# Designing a nanobody against a Clostridium flavoprotein subunit

The target is a Clostridium protein of the electron transfer flavoprotein subunit alpha/FixB family, or possibly one domain of it. The site combines hydrophobic side chains from strands and helices with loops offering charges and backbone hydrogen bonds.

Target sequence: NSNITVRSVVNKEKEHSISEADVLVVAGRGVKSEKDMNMIRELANLLGGEVAVTRPLIESGWEDASKQVGLSGRTTRAKLIITCGVSGAVQFTAGMNNSDYIFAINKDDKAPIFKVAHYGIVGDIYEIIPKLIQKIKENG

Starting nanobody: EVQLVESGGGLVQAGGSLGLSCSASGLISDTVIMGWYRQAPGKQREFVARIFRDGFTSYADTVKGRFTISRDNAKNTVYLQMNSLKPEDTAVYYCSSLEPDLSYYWGQGTLVTVSS

Co-folded model of the target and the binder:
Amino acid sequence: NSNITVRSVVNKEKEHSISEADVLVVAGRGVKSEKDMNMIRELANLLGGEVAVTRPLIESGWEDASKQVGLSGRTTRAKLIITCGVSGAVQFTAGMNNSDYIFAINKDDKAPIFKVAHYGIVGDIYEIIPKLIQKIKENG
Amino acid sequence: EVQLVESGGGLVQAGGSLGLSCSASGLISDTVIMGWYRQAPGKQREFVARIFRDGFTSYADTVKGRFTISRDNAKNTVYLQMNSLKPEDTAVYYCSSLEPDLSYYWGQGTLVTVSS
């Protein structure tokens, strides 16, 4: 009995499901290399949230399939989602049910993600994300 | 400009309770999230609790059931009620805010010491 529940709800720290997270930082095709995922992971950690990715990043092997959000991946109930270089195709947005605060960062002002995001910043994730990380780390 | 000022820190015995408050000033009417982080000596600052503009709250696993965050939008103040305190809760507690343009602000912190 206990062997089946080793990963009980009380102790899921290493394998947190993105479907249970209140805050997600989502990487999409705008993230150009696997090493660049380090800033995504750092931002998620600083915000007390989890990393999620779109399908192209799963296909590149950069993250485990359990972190995919979208029609073919997991549905999220996160209250806050920050999307980083995500286009926002219909397949992606289908996985974002019940999200109330979507902040989208994409360099393409015509990206479909801006049609569903509550707040949008048209800009380069490589400029914006490091500045946000620095601000979160500053003592006020 | 946004300014955050915490108060309410102090010394409390394990099992006790303490309430923190954070007064915000500046242009924060559209603030998305206010919250609390804490930093113990020698450790990185860690998330404790947050409250969204619409009243939705979320908590770090280590404080769920013991801490309650709330906000009074009319006073631009966020509160953290901390119950059943443990020595592990000893830290400087920082108020924070996230603005719609992703600007992130901190208060100067208030020390909470929980003695055994």
């Amino acid at each position: 009995n206990s062997n089946i529940t080793v990963r009980s709800v009380v102790n899921k720290e290493k394998e947190h499901s993105i479907s249970e997270a209140d805050v997600l930082v989502v990487a999409g095709r705008g993230v150009k290399s696997e090493k660049d995922m380090n800033m995504i992971r750092e931002l998620a950690n600083l915000l007390g949230g989890e990393v999620a990715v779109t399908r192209p990043l799963i296909e590149s092997g950069w993250e485990d399939a359990s972190k995919q959000v979208g029609l073919s991946g997991r549905t999220t109930r996160a209250k806050l989602i920050i999307t980083c270089g995500v286009s926002g195709a219909v397949q992606f947005t289908a996985g974002m049910n019940n999200s109330d605060y979507i902040f989208a960062i994409n360099k393409d002002d015509k990206a479909p993600i801006f049609k569903v995001a509550h707040y949008g910043i048209v800009g380069d994730i490589y400029e914006i994300i490091p500045k946000l990380i620095q601000k979160i780390k500053e003592n006020g | 400009e946004v300014q955050l000022v915490e108060s309410g820190g102090g010394l409390v015995q394990a099992g006790g309770s303490l309430g923190l408050s954070c007064s915000a000033s500046g242009l924060i009417s559209d603030t998305v999230i206010m919250g609390w982080y804490r930093q113990a000596p020698g450790k990185q600052r860690e998330f404790v609790a947050r409250i969204f503009r619409d009243g939705f709250t979320s908590y770090a696993d280590t404080v769920k059931g013991r801490f309650t965050i709330s906000r009074d939008n009319a006073k631009n103040t966020v509160y953290l009620q901390m119950n059943s305190l443990k020595p592990e809760d000893t830290a400087v507690y920082y108020c924070s805010s996230l603005e719609p343009d992703l600007s992130y602000y901190w208060g100067q912190g208030t020390l909470v010491t929980v003695s055994s």

Every structure and outcome here is a computed estimate, presumably sensible but never measured. Numbering is sequential along each chain, and residues belong to the nanobody unless marked as the target's. Each trial mutates the parent sequence, the best design so far.

## Trial 1

F52 touches target K79, L80 and Y101, F56 target K79, and P100 target Y119. Is F52Y/F56Y/P100I expected to keep, gain or lose binding? It likely loses binding. Both tyrosines hydrogen-bond to target D22, and I100 meets target F103. Y52 leaves target L80 and Y101, perhaps a poor trade of hydrophobic contact for polar.

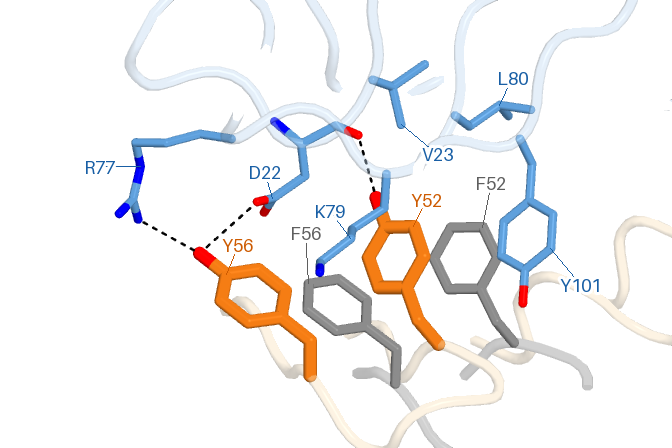
F52Y/F56Y near target D22, K79 and L80, with old side chains gray, new ones orange and target residues blue. In every panel, a dashed line is a polar contact in that particular model; some don't hold up in repeat predictions, and the text doesn't count them.

## Trial 2

R50 touches target V23 and hydrogen-bonds to the target's L47 backbone; S58 meets target D22, and P100 target Y119. Does R50K/S58Y/P100L compromise recognition? Yes, predicted recognition suffers badly. No reliable binding arrangement emerges, so contacts cannot explain why.

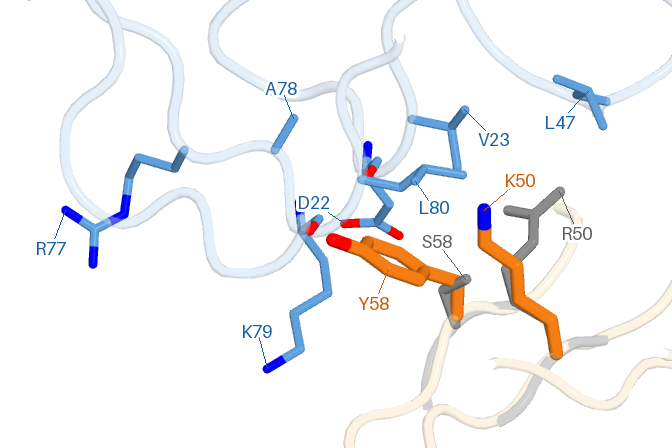
R50K/S58Y overlaid on the parent's pose, near target D22, V23 and L47.

## Trial 3

F52 rests against target K79, L80 and Y101, L98 grazes target L80, and L102 nestles among target F103, I105, I121 and L132. Is predicted binding lower or higher after F52I/L98V/L102P? Much lower. The nanobody's placement becomes uncertain; proline may distort CDR3, the third binding loop, while removing a hydrophobic anchor.

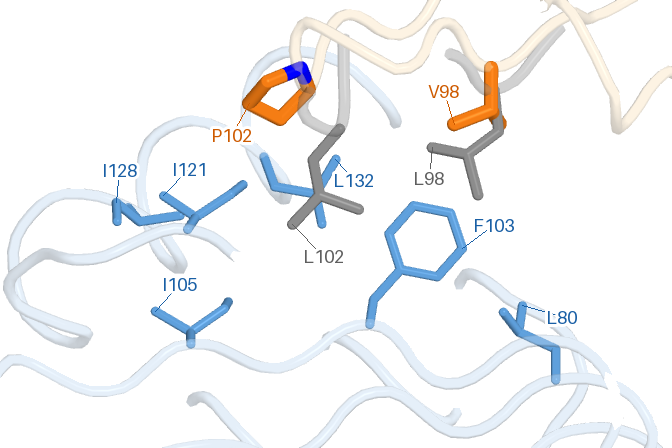
L98V/L102P overlaid on the parent's pose, near target L80, F103 and L132.

## Trial 4

T31, in CDR1, has no stable contact, while F52, in CDR2, meets target K79, L80 and Y101. Would you call T31I/F52W a gain or a loss? The prediction is a large loss. No dependable complex forms, possibly because tryptophan is too bulky here.

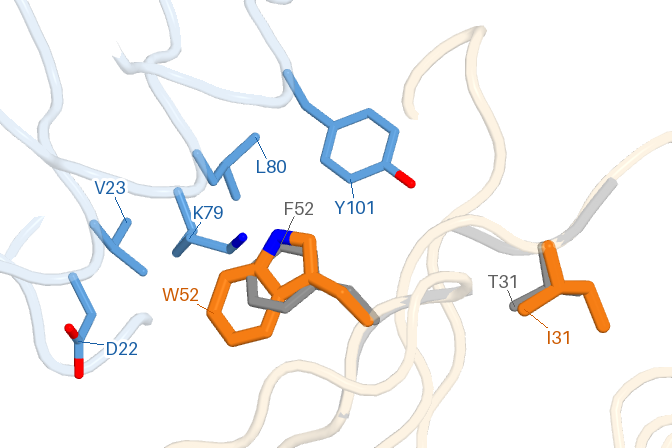
T31I/F52W near target K79, L80 and Y101.

## Trial 5

R53 brushes target Y101, and P100 lies against target Y119. Should R53Y/P100V keep, gain or lose binding? It is expected to lose binding. The pose is too uncertain to reveal a cause.

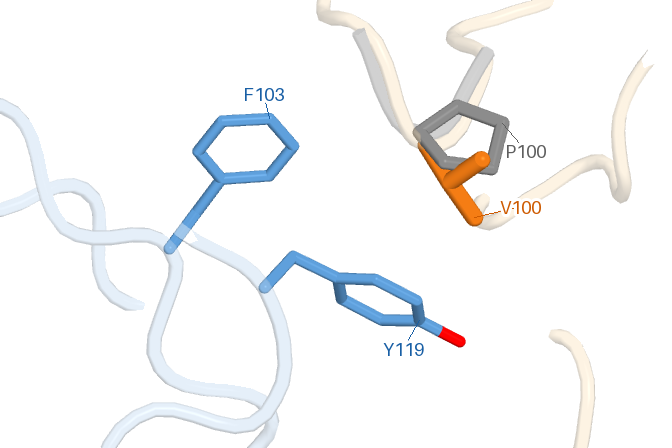
P100V near target F103 and Y119.

## Trial 6

F56 leans on target K79, and Y104 on the target's helical L132 and I136. Does F56Y/Y104F compromise recognition? No, predicted recognition improves, and this becomes the parent sequence.

In a shifted pose, Y56 retains target K79, while F104 touches target L47 and I136 and makes a backbone hydrogen bond to target N139. Dropping a hydroxyl plausibly suits this greasy patch, though neither mutation is tested alone.

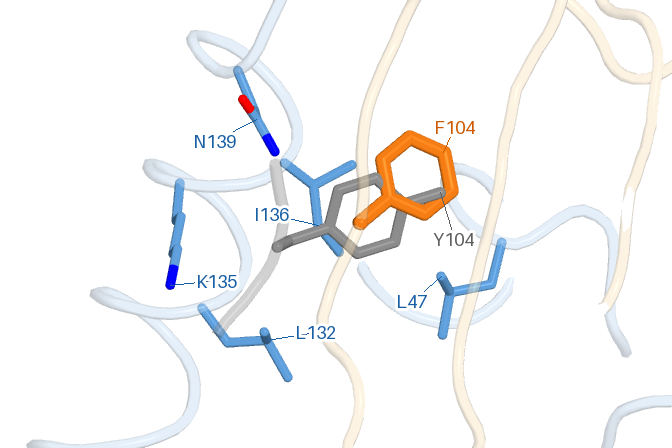
Y104F near target L47, L132, I136 and N139.

## Trial 7

R50 now forms a salt bridge with target D22 and hydrogen bonds to the target backbone at L47 and G48; F52 touches target D22 and K79. Is modelled binding lower or higher after R50K/F52M? Far lower, with no trustworthy pose. Lysine keeps the charge but may not reproduce arginine's spread of hydrogen bonds, and methionine lacks a flat ring.

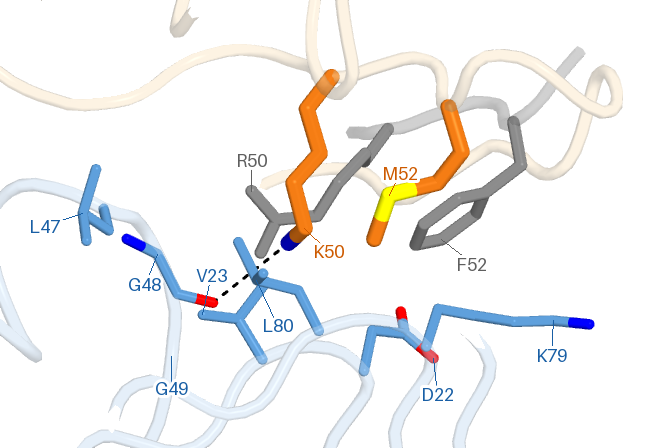
R50K/F52M near target D22, L47, G48 and K79.

## Trial 8

P100 contacts target Y101 and Y119, while Y105 skims target N139. Is P100R/Y105K a gain or a loss, in your view? Seemingly neither: predicted binding is about the same, and the parent sequence stays. The pose shifts, with R100 against target Y119 and K105 lacking a regular partner. Arginine's hydrocarbon stem may stand in for proline.

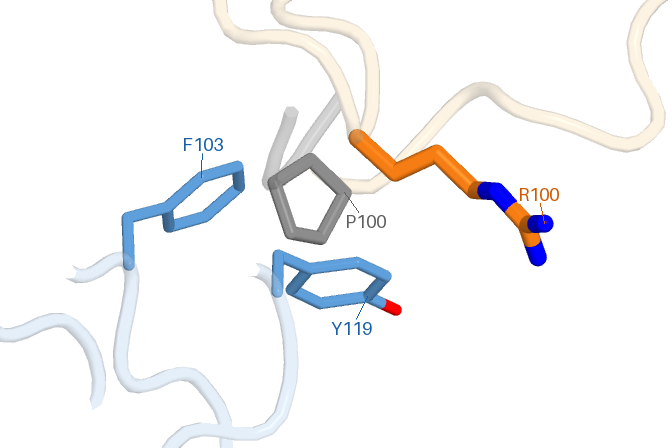
P100R near target F103 and Y119, with the parent overlaid on the new pose.

## Trial 9

R50 bonds to target D22, L47 and G48, and S58 hydrogen-bonds to target D22. Is R50Y/S58Y expected to keep, gain or lose binding? It likely keeps it, but is not carried forward. As the nanobody shifts, Y50 hydrogen-bonds to the target's L47 backbone and Y58 to its G48 backbone. Y58 also covers target D22 and V23, perhaps offsetting the lost salt bridge.

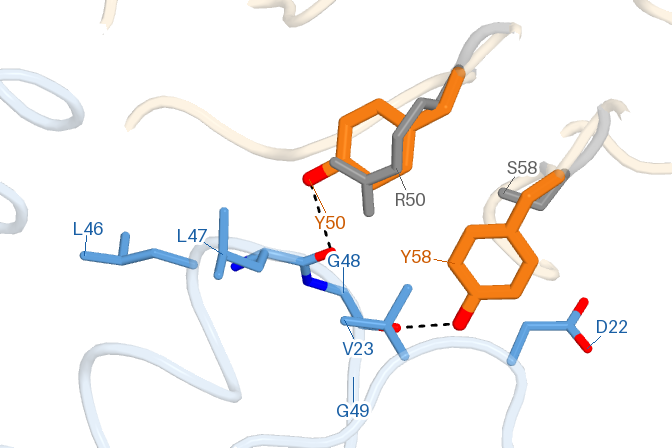
R50Y/S58Y near target D22, L47 and G48, with the parent overlaid on the new pose.

## Trial 10

R50 and S58 both engage target D22, and P100 touches target Y101 and Y119. Does R50L/S58T/P100F compromise recognition? Yes, severely, according to the prediction. T58 retains target D22 and F100 target Y119, but L50 scarcely reaches the target in the altered pose. Losing arginine's salt bridge and backbone bonds probably contributes.

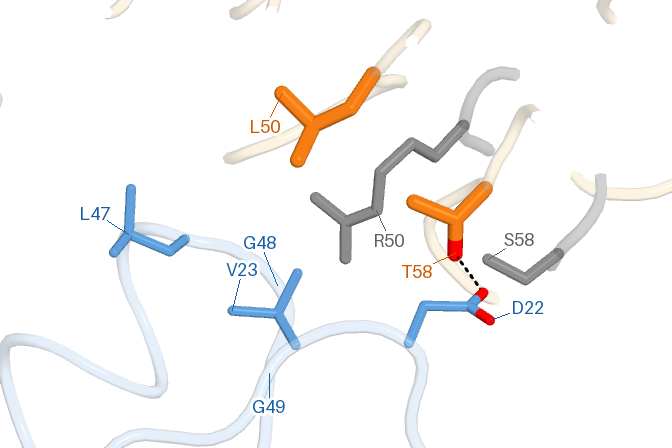
R50L/S58T near target D22, V23 and L47.

## Trial 11

T31 touches target Y101, R50 pairs with target D22, and Y56 rests on target K79. Is computed binding lower or higher after T31R/R50Y/Y56L? Lower. R31 meets target Y119, Y50 bonds to the target's L47 backbone, and L56 moves to target D100. The shifted nanobody loses its salt bridges from R50 to target D22 and from D54 to target K79, a plausible cost.

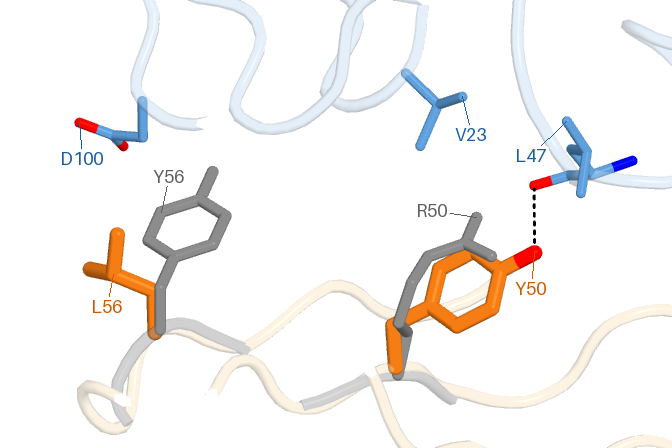
R50Y/Y56L near target V23, L47 and D100, with the parent overlaid on the new pose.

## Trial 12

D101 contacts target Y119, L102 target I82, F103 and L132, and F104 target L47 and I136. Would you judge D101F/L102I/F104N a gain or a loss? A large predicted loss. No credible placement emerges; polar asparagine and isoleucine's different branching may fit the hydrophobic surface poorly.

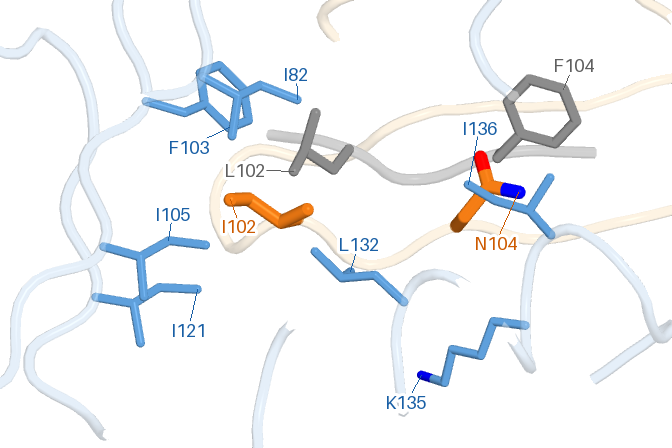
L102I/F104N near target I82, F103, L132 and I136.

## Trial 13

T31 meets target Y101, D54 pairs with target K79, and D101 touches target Y119. Should T31I/D54S/D101E keep, gain or lose binding? It is expected to lose a great deal. After the pose shifts, I31 has no stable partner and E101 only grazes the target. S54 hydrogen-bonds to target D100, perhaps a weak substitute for the salt bridge.

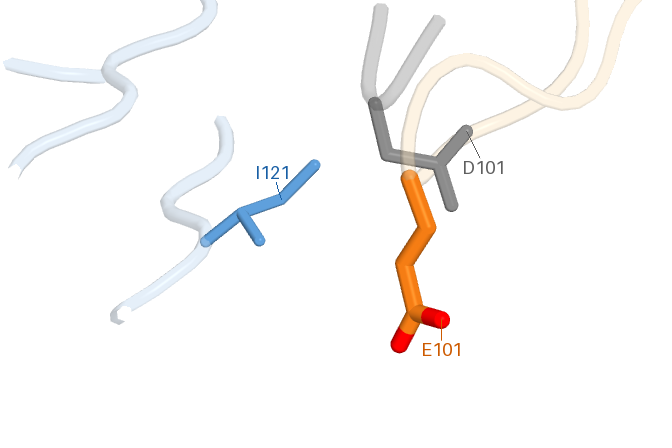
D101E near target I121, with the parent overlaid on the new pose.

## Trial 14

F52 lies against target D22 and K79, and D101 against target Y119. Does F52H/D101I compromise recognition? Yes, modelled recognition falls sharply. Without a reliable pose, the effects of a more polar ring and a lost charge remain unclear.

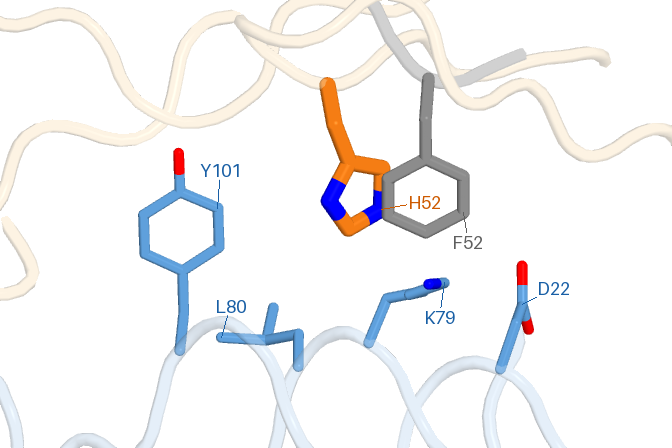
F52H near target D22, K79, L80 and Y101.

## Trial 15

R50 and F52 both contact target D22, while D101 meets target Y119. Is predicted binding lower or higher after R50Y/F52E/D101S? Much lower, and the arrangement is uncertain. Removing a positive charge and adding a negative one beside target D22 could cause repulsion.

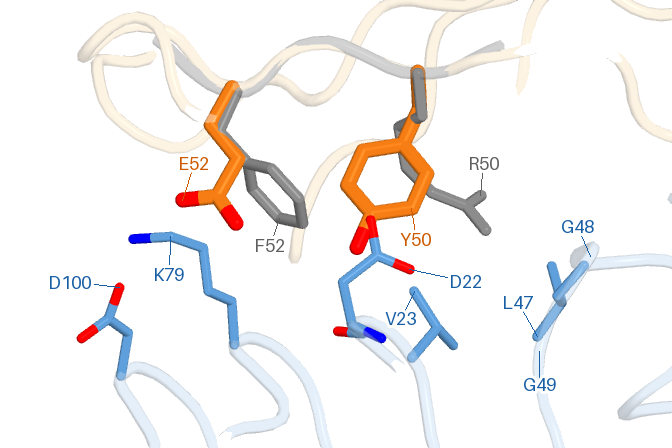
R50Y/F52E overlaid on the parent's pose, near target D22, L47 and K79.

## Trial 16

R50 and S58 bond to target D22, and L102 sits among target I82, F103 and L132. Is R50G/S58N/L102V a gain or a loss? The computed loss is large. No convincing complex appears; shortening residues 50 and 102 may weaken polar and hydrophobic anchors together.

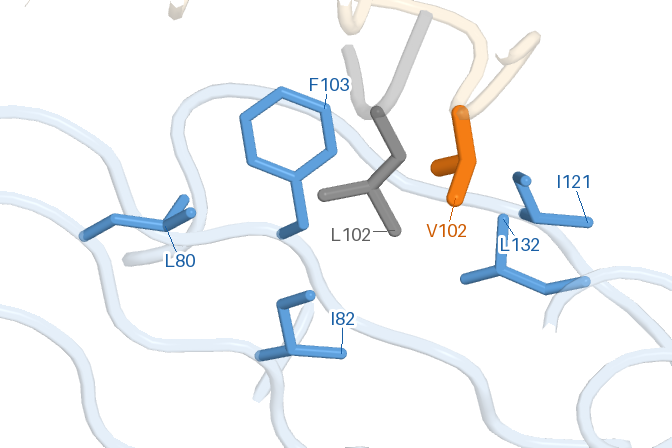
L102V near target I82, F103 and L132.

## Trial 17

V32 has no consistent contact, S58 hydrogen-bonds to target D22, and P100 touches target Y101 and Y119. Is V32L/S58G/P100T expected to keep, gain or lose binding? It likely gains binding, and becomes the parent sequence.

L32 reaches target L80 and Y101, T100 retains target Y119, and G58 only brushes target D22. In the shifted pose, R53 hydrogen-bonds to target Y119 and L102 adds target I105. Leucine's longer reach and a freer backbone may improve the fit, but their contributions cannot be separated.

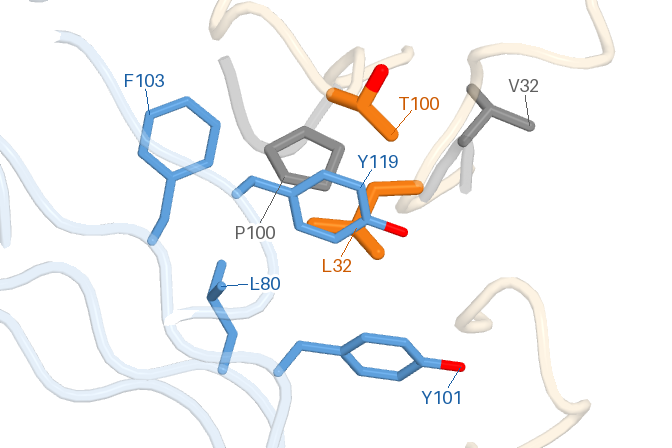
V32L/P100T near target L80, Y101 and Y119, with the previous parent overlaid on the new pose.

## Trial 18

G58 grazes target D22, and F104 rests on target I136. Does G58R/F104I compromise recognition? Yes, predicted recognition drops steeply. R58 touches target D22 and hydrogen-bonds to the target's E20 backbone, while I104 retains target I136. The cost may lie elsewhere: F52 leaves target Y101, and hydrogen bonds vanish from R53 to target Y119 and from W106 to target E138.

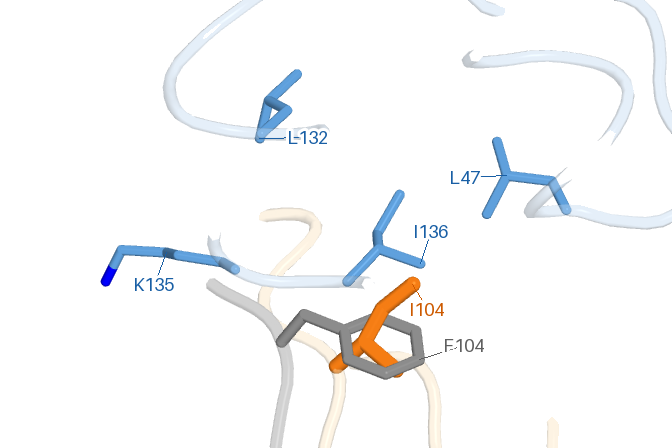
F104I near target L47, L132 and I136.

## What this target wants from a binder

The best design carries V32L/F56Y/S58G/P100T/Y104F, from trials 6 and 17. Its predicted binding is far better than the starting nanobody's, with moderate confidence in the interface.

Final sequence: EVQLVESGGGLVQAGGSLGLSCSASGLISDTLIMGWYRQAPGKQREFVARIFRDGYTGYADTVKGRFTISRDNAKNTVYLQMNSLKPEDTAVYYCSSLETDLSFYWGQGTLVTVSS

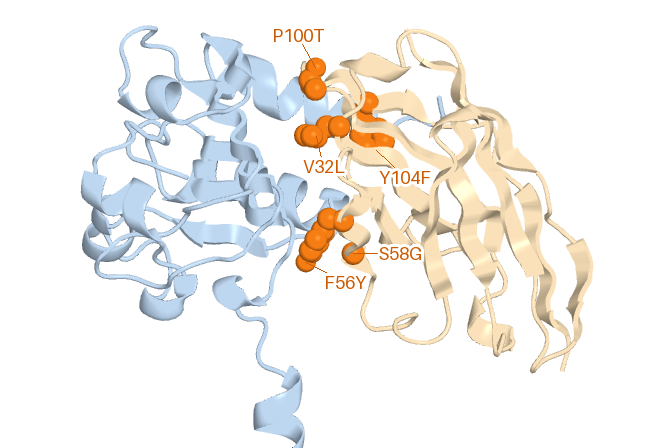
The final complex, with the target pale blue, the nanobody pale orange and mutated side chains as orange spheres.

Because mutations always come in groups, individual preferences are inferences. The predictions favor a closely fitted hydrophobic center: L102 among target F103, I105, I121 and L132, aromatic F104 and framework W106 against target I136, and L32 and F52 over target L80 and Y101.

Around it, they favor complementary charges, R50 with target D22 and D54 with target K79, against which aromatic Y56 also rests. Hydrogen bonds from Y37, R50 and W106 reach the target backbone, while R45 bonds to target N139 and R53 to target Y119. Tyrosine at 50 holds level only alongside tyrosine at 58.

The predictions argue against replacing F52, D101 or L102, even conservatively, since every such variant fares worse, although the final contacts do not explain D101's role. They also disfavor combinations with lysine, leucine or glycine at 50, or asparagine or isoleucine at 104. At 100, beside target Y119, they accept threonine, proline or arginine, while every variant with valine, leucine, isoleucine or phenylalanine falls behind.